Designing a minibinder against a GAF domain-containing protein from Microcella alkaliphila

This site poses a problem in mixed chemistry. Aromatic and aliphatic side chains lie among arginines, carboxylates and exposed backbone, so a binder has to cover the greasy parts without stranding polar groups away from water. The target is a GAF domain-containing protein from Microcella alkaliphila, and the binder is a helical minibinder of 68 residues. All structures and binding outcomes here come from computation, and none has been measured.

Target sequence: MTSLTLAEAHQRATVNPGVILFTGSVIADGASSMARIYSSDEAVYPVGGRKLIDGQVSPMWFERVVQGGLPFFGPDRASVREFFFDSTVIESLGCGAIINVPVRDEGITIGSLNFLDREGAYTDESVAAAVAIAAQLVPAFRDAKLNL

Starting binder sequence: MSQEELDEMFEAAEKKFKKAVDRLSDGDARRFLELFKEFKNAGDKKERKEEIIEEYIEFLKKKDLLFV

A model of the two together, with the target as the first chain:
């Protein structure tokens, strides 16, 4: 599949599962950081922002999403506050729920696609929709990683 | 946001700071500690607490301490 762009994925995400904020990040710098490659709100979450995996990423989140290749679903503010260092920024945008979907290239997680909306907006059906979108983005994430 | 919600949100932020403090620069760590102290000292002054949270958010953005 060579055709789905991050901008097209964002458009689909606004329909289902819905997003206030939609971002994508790739694993970079010898697997020591994640670099944002797409943002629906660049004023707050600019493209090119880097986060150190050691220090800014919950070990349990890393184990689930990056190592385990499983989506993370935080349905409420308590979940967001527990797992995300930037929960205050997330809440300032009106968000209180999150889905992170690993983008996997031949069994290796190369990035994460992130869907955020108000508390209570997402269900298990929302997670399935997010996973379906992310599955079509391996080429886009691969290309973005090469162009860092 | 109620005072209780403001307190809960910032308590969670402080908890995450304590787990990450060894990985922050001395300057960043001091700024976070200053904000947490000012928040505690604000007592029942909700508007002041809201101002401190806005300063905290701007500091996170300025320092690119953003996960998503």
């Amino acid at each position: 599949m060579t055709s789905l762009t991050l901008a097209e994925a964002h458009q689909r995400a606004t329909v289902n599962p819905g997003v206030i904020l939609f971002t994508g990040s790739v694993i970079a710098d010898g697997a020591s950081s994640m670099a944002r490659i797409y943002s629906s709100d660049e004023a707050v979450y600019p493209v090119g922002g880097r986060k150190l995996i050691d220090g800014q990423v919950s070990p349990m989140w890393f184990e689930r999403v990056v190592q385990g290749g499983l989506p993370f679903f935080g349905p409420d503010r308590a979940s967001v506050r527990e797992f995300f260092f930037d929960s205050t920024v997330i809440e300032s945008l009106g968000c209180g729920a999150i889905i992170n979907v690993p983008v996997r290239d031949e069994g290796i997680t190369i990035g994460s696609l992130n869907f955020l909306d108000r508390e209570g907006a997402y269900t298990d059906e929302s997670v399935a929709a997010a996973v379906a979108i992310a599955a079509q983005l391996v080429p886009a994430f691969r290309d973005a990683k090469l162009n860092l | 946001m109620s005072q209780e919600e403001l307190d809960e949100m910032f308590e969670a932020a402080e908890k995450k700071f304590k787990k990450a403090v060894d990985r922050l620069s001395d300057g960043d760590a001091r700024r976070f500690l200053e904000l947490f102290k000012e928040f505690k000292n604000a007592g029942d002054k909700k508007e002041r607490k809201e101002e401190i949270i806005e300063e905290y958010i701007e500091f996170l953005k300025k320092k690119d301490l953003l996960f998503v």

At the outset, the binder's first helix runs past target Glu91, Arg81, Phe85 and Asp54. Its second helix reaches target Phe85, and its third lies against Thr88 and Val89. A C-terminal loop extends toward the target's strands. Each variant is made from the running best, initially the starting design, and is compared with it.

1. Arg23Asn and Leu65Val come together. In the first helix, Arg23 lies against target Asp54 and Gly55 and forms a salt bridge with the aspartate, while Leu65 in the terminal loop touches target Phe85. Applied to the running best, the pair is predicted to disfavor binding strongly. Asn23 hydrogen-bonds to the backbone of target Asp54, and Val65 meets target Gln56 and Phe85. Lost coverage of the Asp54 loop may matter, but the two mutations cannot be separated.

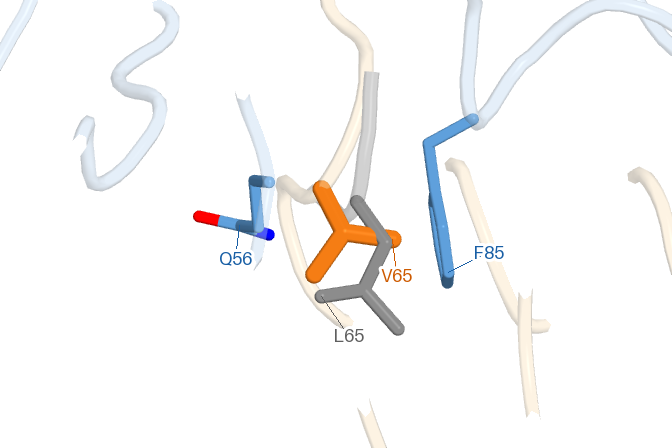
Leu65Val beside target Gln56 and Phe85, with the old side chain gray, the new one orange and target residues blue. The close-ups each come from a single predicted structure, whose polar contacts are dashed; the discussion ignores those that don't recur across predictions.

2. Met1Gly is paired with Asp64Thr. The N-terminal methionine only grazes target Glu91, and Asp64, in the terminal loop, hydrogen-bonds to the backbone of target Arg50. With both in place, the binder is predicted to underperform the running best by a wide margin. Gly1 has no consistent partner, and Thr64 merely brushes target Arg50. The lost hydrogen bond is the more obvious suspect, though neither mutation is isolated.

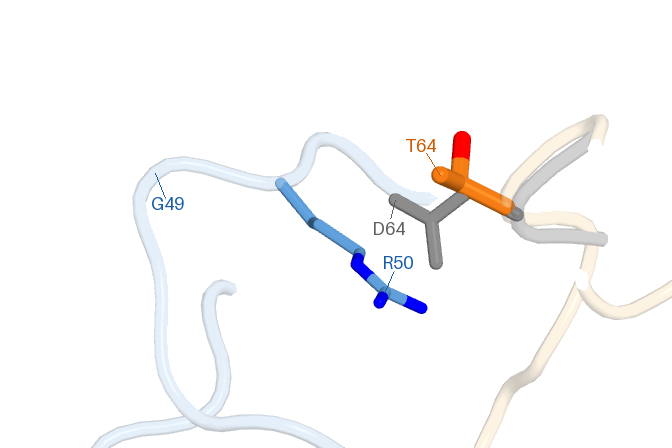
Asp64Thr near target Gly49 and Arg50.

3. Met9Leu alters a first-helix residue resting on target Thr88 and Glu91. Carrying it, the binder is expected to attach less firmly. Leu9 keeps both neighbors and adds target Arg81, so the contacts do not explain the loss. Perhaps flexible, unbranched methionine fits this surface more comfortably.

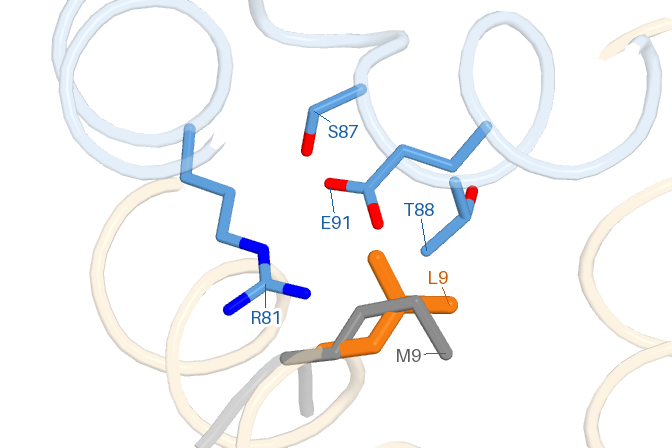
Met9Leu among target Arg81, Ser87, Thr88 and Glu91.

4. Glu5Met and Glu8Leu replace two acids in the first helix. Glu5 is at the edge of contact with target Arg77 and Arg81, and Glu8 with Arg81. Relative to the running best, this variant is predicted to bind much worse. Met5 leans on target Arg77, while Leu8 remains marginal. Charges attract even without close contact, so the pair probably gives up a useful electrostatic match with the arginines.

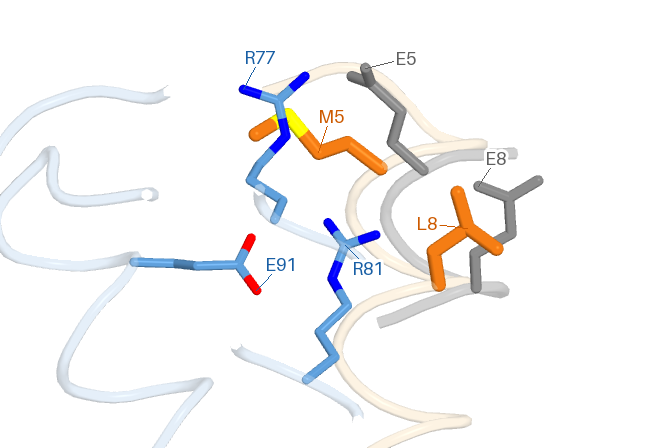
Glu5Met and Glu8Leu with target Arg77, Arg81 and Glu91.

5. Lys16Arg accompanies Leu66Ala. Lys16, in the first helix, hydrogen-bonds to the backbone of target Arg81 and lies across Phe84 and Phe85; Leu66, in the terminal loop, touches target Tyr45 and Val89. Compared with the running best, the pair produces far looser predicted binding. Arg16 hydrogen-bonds to target Ser87 and the backbone of Arg81, Phe84 and Phe85. Ala66 gains a backbone bond to target Lys51 but loses Val89. The added bonds may not repay the lost nonpolar contact, although either mutation could be responsible.

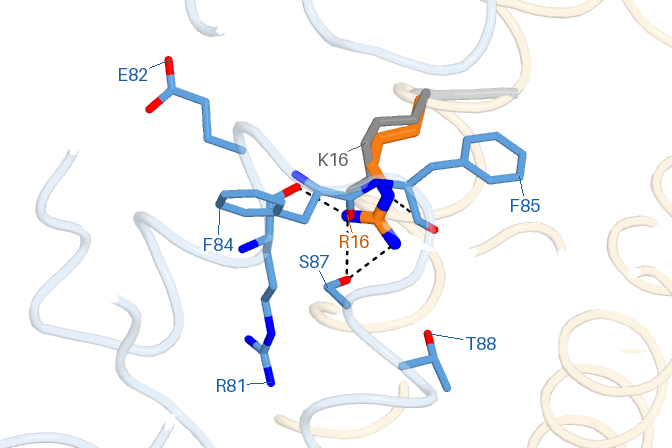
Lys16Arg beside target Arg81, Phe84, Phe85 and Ser87.

6. Leu60Val shortens a third-helix side chain that spans target Phe85 and Val89. The mutation is computed to disfavor binding. Val60 reaches only Val89, and binder Ile57 loses that same residue. Binder Ala20 and Lys61 pick up target Phe85 and Val89 respectively, apparently without compensating. Leucine's reach, and its greater comfort in a helix, probably both help.

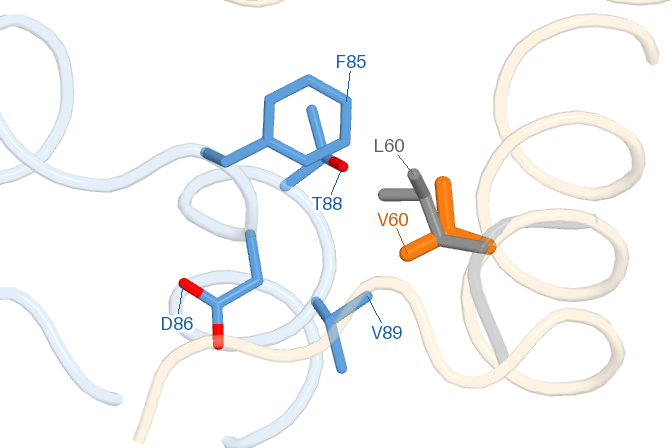
Leu60Val with target Phe85, Asp86, Thr88 and Val89.

7. Phe32Trp enlarges the second-helix ring that meets target Phe85. With it in place, the modelled binder underperforms the running best. Trp32 still touches target Phe85, but binder Leu60 no longer does. The indole seems to disturb its neighbor's fit, echoing the contact lost with Leu60Val.

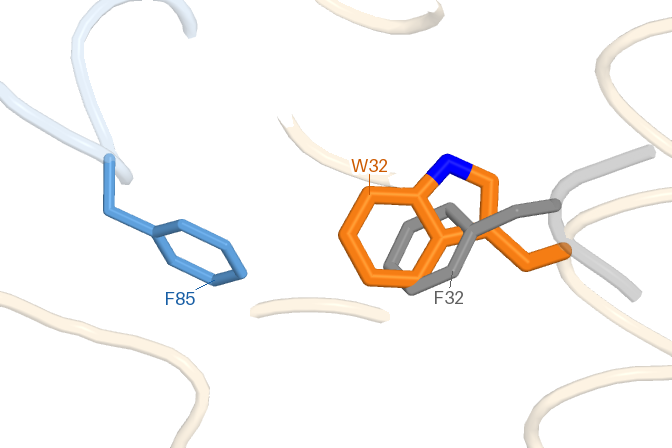
Phe32Trp next to target Phe85.

8. Arg23Tyr puts an aromatic ring where arginine covers target Asp54 and Gly55 and pairs with the aspartate's charge. Carrying it, the binder is predicted to attach more firmly, and this variant becomes the running best. Tyr23 covers the same residues without the salt bridge, while binder Leu65 slips off target Phe85. Glycine leaves its backbone accessible, and a flat ring lying there may be worth more than an exposed ion pair.

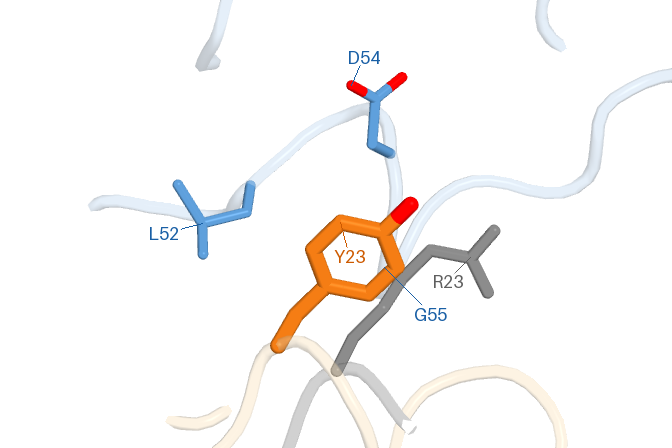
Arg23Tyr against target Leu52, Asp54 and Gly55.

9. Glu8Tyr is combined with Ile57Thr. In the current model, Glu8 forms a salt bridge with target Arg81, and Ile57, in the third helix, touches target Thr88. Relative to the running best, the pair is expected to bind far worse. Tyr8 lies against target Arg81, and Thr57 hydrogen-bonds to Thr88 and reaches Val89. Elsewhere, binder Met9 trades target Glu91 for Arg81, Ala12 leaves Arg81, and Leu66 loses a backbone bond to Arg36. Removing Glu8 again coincides with a large loss, but again it has company.

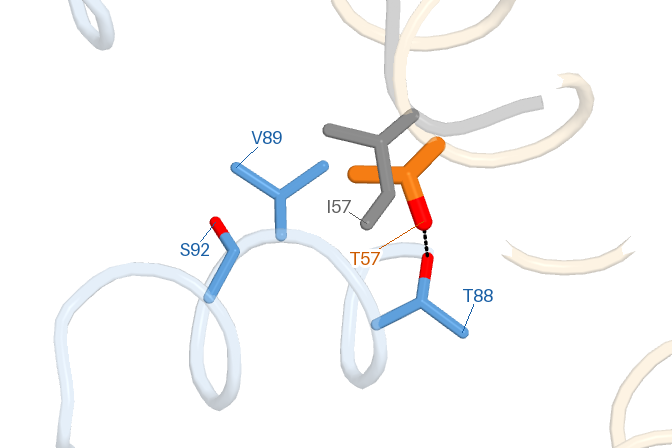
Ile57Thr beside target Thr88, Val89 and Ser92.

10. Phe17Leu changes a first-helix residue that scarcely reaches target Phe85. Compared with the running best, it produces looser computed binding. Leu17 is just as peripheral, but binder Phe32 loses its contact with target Phe85. I read this as an indirect effect, with Phe17 holding its neighbor in position.

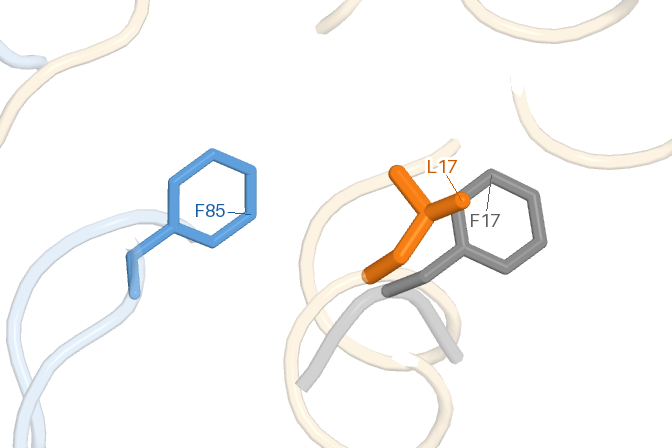
Phe17Leu near target Phe85.

11. Asp64Pro replaces the loop aspartate, which in this model forms a salt bridge with target Arg36 and sits against Gly49. Applied to the running best, it is predicted to disfavor binding severely. The complex cannot be modelled with confidence, so no new contacts can be trusted. Proline removes both the charge and the backbone NH and restricts the loop's shape, any of which could contribute.

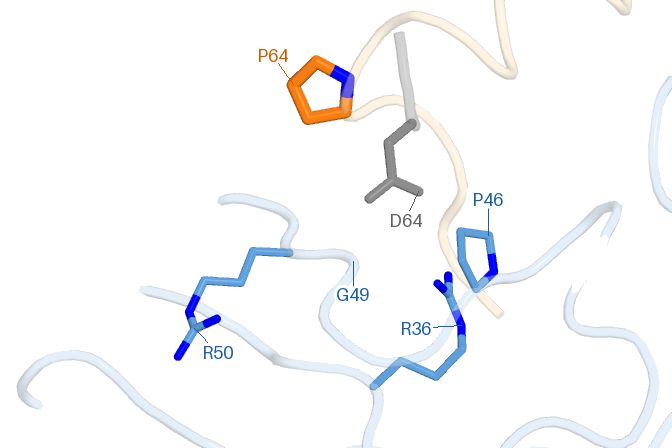
Asp64Pro with target Arg36, Pro46, Gly49 and Arg50.

12. Lys61Ile swaps out a third-helix lysine that contacts target Val44 and Val89. With it in place, the binder roughly matches the running best in predicted binding, and the mutation is not kept. Ile61 touches both valines, though binder Leu66 loses its backbone bond to target Arg36. Lysine's aliphatic stem probably already supplies what these valines need.

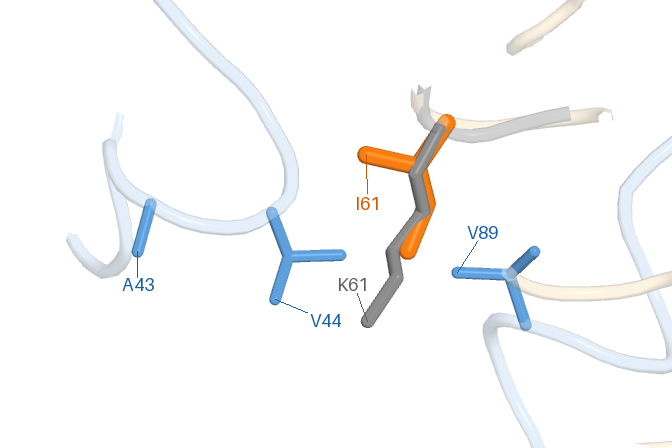
Lys61Ile beside target Ala43, Val44 and Val89.

13. Asp64Trp puts a large aromatic in place of the aspartate that engages target Arg36 and Gly49. Carrying it, the binder is expected to attach much less firmly. Trp64 spreads over target Pro46, Gly48 and Gly49, and binder Leu65 regains target Phe85, but the salt bridge is gone. Taken with threonine and proline, this suggests that the position needs its negative charge more than added surface.

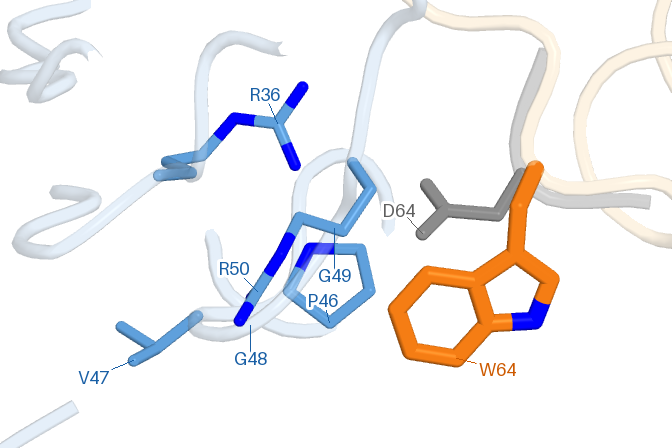
Asp64Trp with target Arg36, Pro46, Gly48 and Gly49.

14. Lys16Gln neutralizes a residue that now hydrogen-bonds to the backbone of target Glu82 and lies along the stretch from Glu82 to Phe85. Relative to the running best, it is predicted to bind better, and it is carried forward. Gln16 bonds to the backbone of both target Arg81 and Glu82 while staying against Phe84 and Phe85. Binder Leu65 regains target Phe85, and Glu5 loses a salt bridge with Arg77. An amide can probably satisfy this backbone without the cost of holding a charge beside aromatic rings.

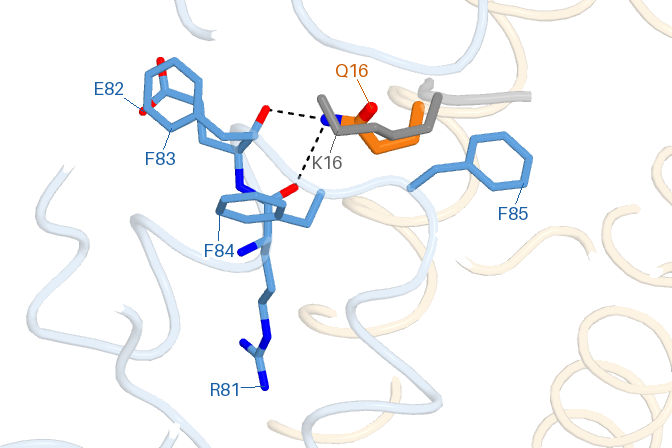
Lys16Gln along target Arg81 to Phe85.

15. Leu66Thr changes the loop residue that touches target Tyr45 and Val89 and bonds through its backbone to Arg36. Compared with the running best, it produces looser predicted binding. Thr66 hydrogen-bonds to target Arg36 and Lys51 and touches Tyr45 and Asp86, but gives up Val89. Binder Lys61 and Asp64 gain contacts, while Leu65 leaves target Phe85. As with alanine, new polar bonds seem a poor exchange for leucine's hydrophobic reach.

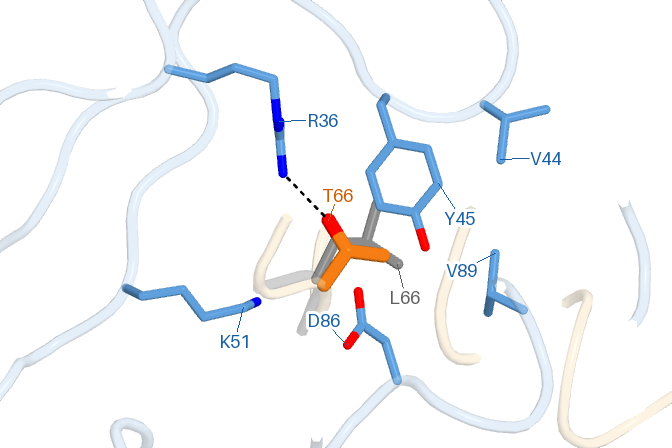
Leu66Thr among target Arg36, Tyr45, Lys51, Asp86 and Val89.

16. Ala20Asp introduces a charge where a first-helix methyl group meets target Phe85. The mutation is computed to disfavor binding strongly. Asp20 remains against the ring, and binder Gln16 loses its bonds to the backbone of target Arg81 and Glu82, along with its contact with Phe84. A carboxylate is probably costly to dehydrate here, and it appears to unsettle the glutamine one turn away.

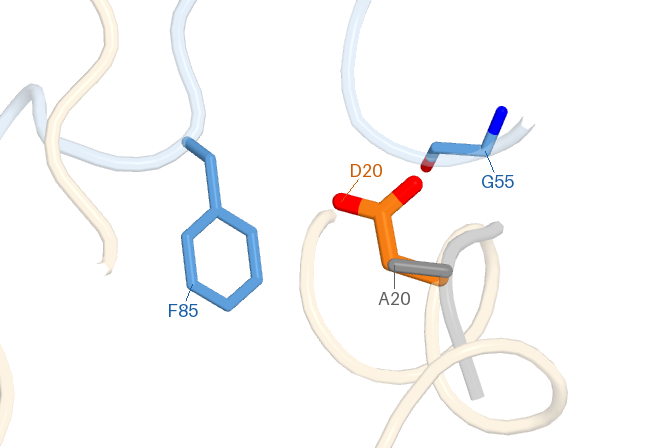
Ala20Asp near target Gly55 and Phe85.

17. Glu5Asp comes with Tyr56His. Glu5 only skims target Arg77 and Arg81, and Tyr56, in the third helix, rests on target Thr88. With both in place, the binder is predicted to outperform the running best and takes its place. Asp5 forms salt bridges with both arginines, His56 keeps target Thr88 and adds a hydrogen bond to it, and binder Lys61 gains target Val89. Both new residues look like better polar matches, but the credit cannot be divided.

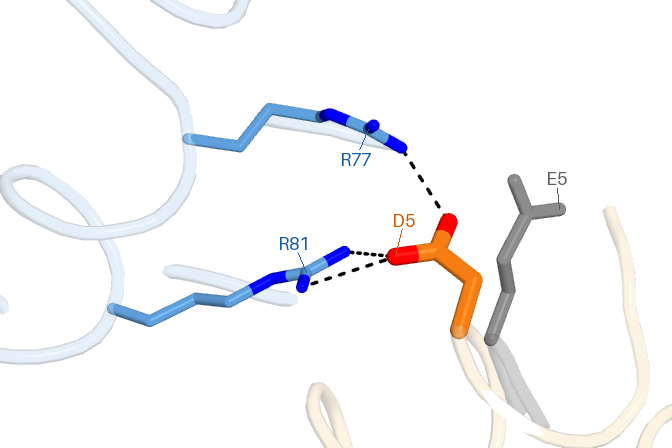
Glu5Asp facing target Arg77 and Arg81.

18. Tyr23Phe is paired with Asp64Glu. Tyr23 covers target Asp54 and Gly55, and Asp64 here hydrogen-bonds to the backbone of target Arg50. Carrying both, the binder is expected to attach with about equal firmness, so the running best stays. Phe23 covers the same residues, while Glu64 loses the bond and only brushes target Pro46 and Gly49. Unless opposing effects cancel, the ring matters more than the hydroxyl at 23, and the charge more than that particular bond at 64.

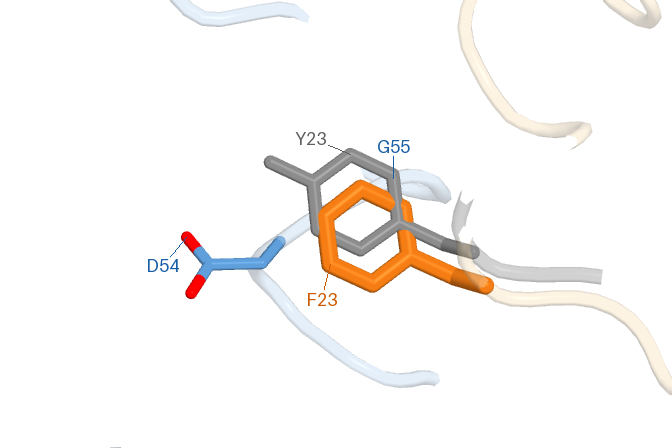
Tyr23Phe against target Asp54 and Gly55.

19. Val68Ile enlarges the C-terminal residue, whose backbone bonds to target Thr23, Arg36 and Asp86 while its side chain sits among Tyr45, Ile90 and Leu116. Relative to the running best, it is predicted to bind about the same, and valine stays. Ile68 preserves those contacts and also reaches target Ile98 and Asn114. The pocket seems to have room for the extra carbon without rewarding it.

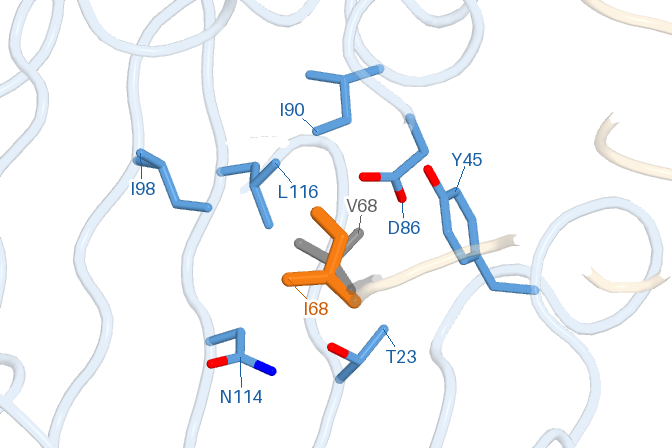
Val68Ile among target Thr23, Tyr45, Asp86, Ile90, Ile98, Asn114 and Leu116.

The best design overall is variant 17, carrying Glu5Asp, Lys16Gln, Arg23Tyr and Tyr56His. It is predicted to bind far better than the starting design, and its interface is modelled with confidence.

Final binder sequence: MSQEDLDEMFEAAEKQFKKAVDYLSDGDARRFLELFKEFKNAGDKKERKEEIIEEHIEFLKKKDLLFV

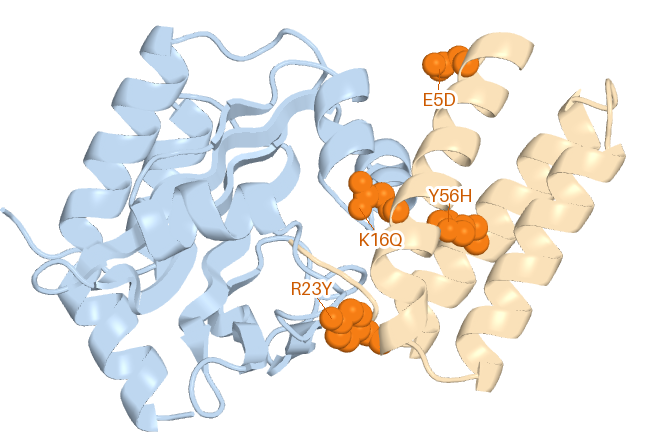
The final complex, with the target pale blue, the binder pale orange and side chains that differ from the start as orange spheres.

The predictions favor a closely fitted nonpolar surround for target Phe85 and Val89, made from binder Ala20, Phe32, Leu60 and Leu66, with Phe17 apparently in support. Met9 suits target Thr88 and Glu91, and either lysine or isoleucine serves at 61. The binder's tail supplies backbone hydrogen bonds and hydrophobic anchors: Phe67, never varied, lies against target Lys51, Val57, Trp61 and Phe84, and valine or isoleucine fits at 68.

Around this center, they favor an aromatic ring at binder position 23 over target Asp54 and Gly55, a neutral amide at 16 for the backbone near target Glu82, and an acid at 64 near target Arg36. On the evidence of paired mutations only, they also favor acids at 5 and 8 facing target Arg77 and Arg81, and histidine at 56 beside target Thr88. They disfavor a carboxylate against target Phe85, shorter side chains at binder positions 17, 60 and 66, a larger ring at 32, and removal of the acids that face the target's arginines, even when the replacement makes new contacts.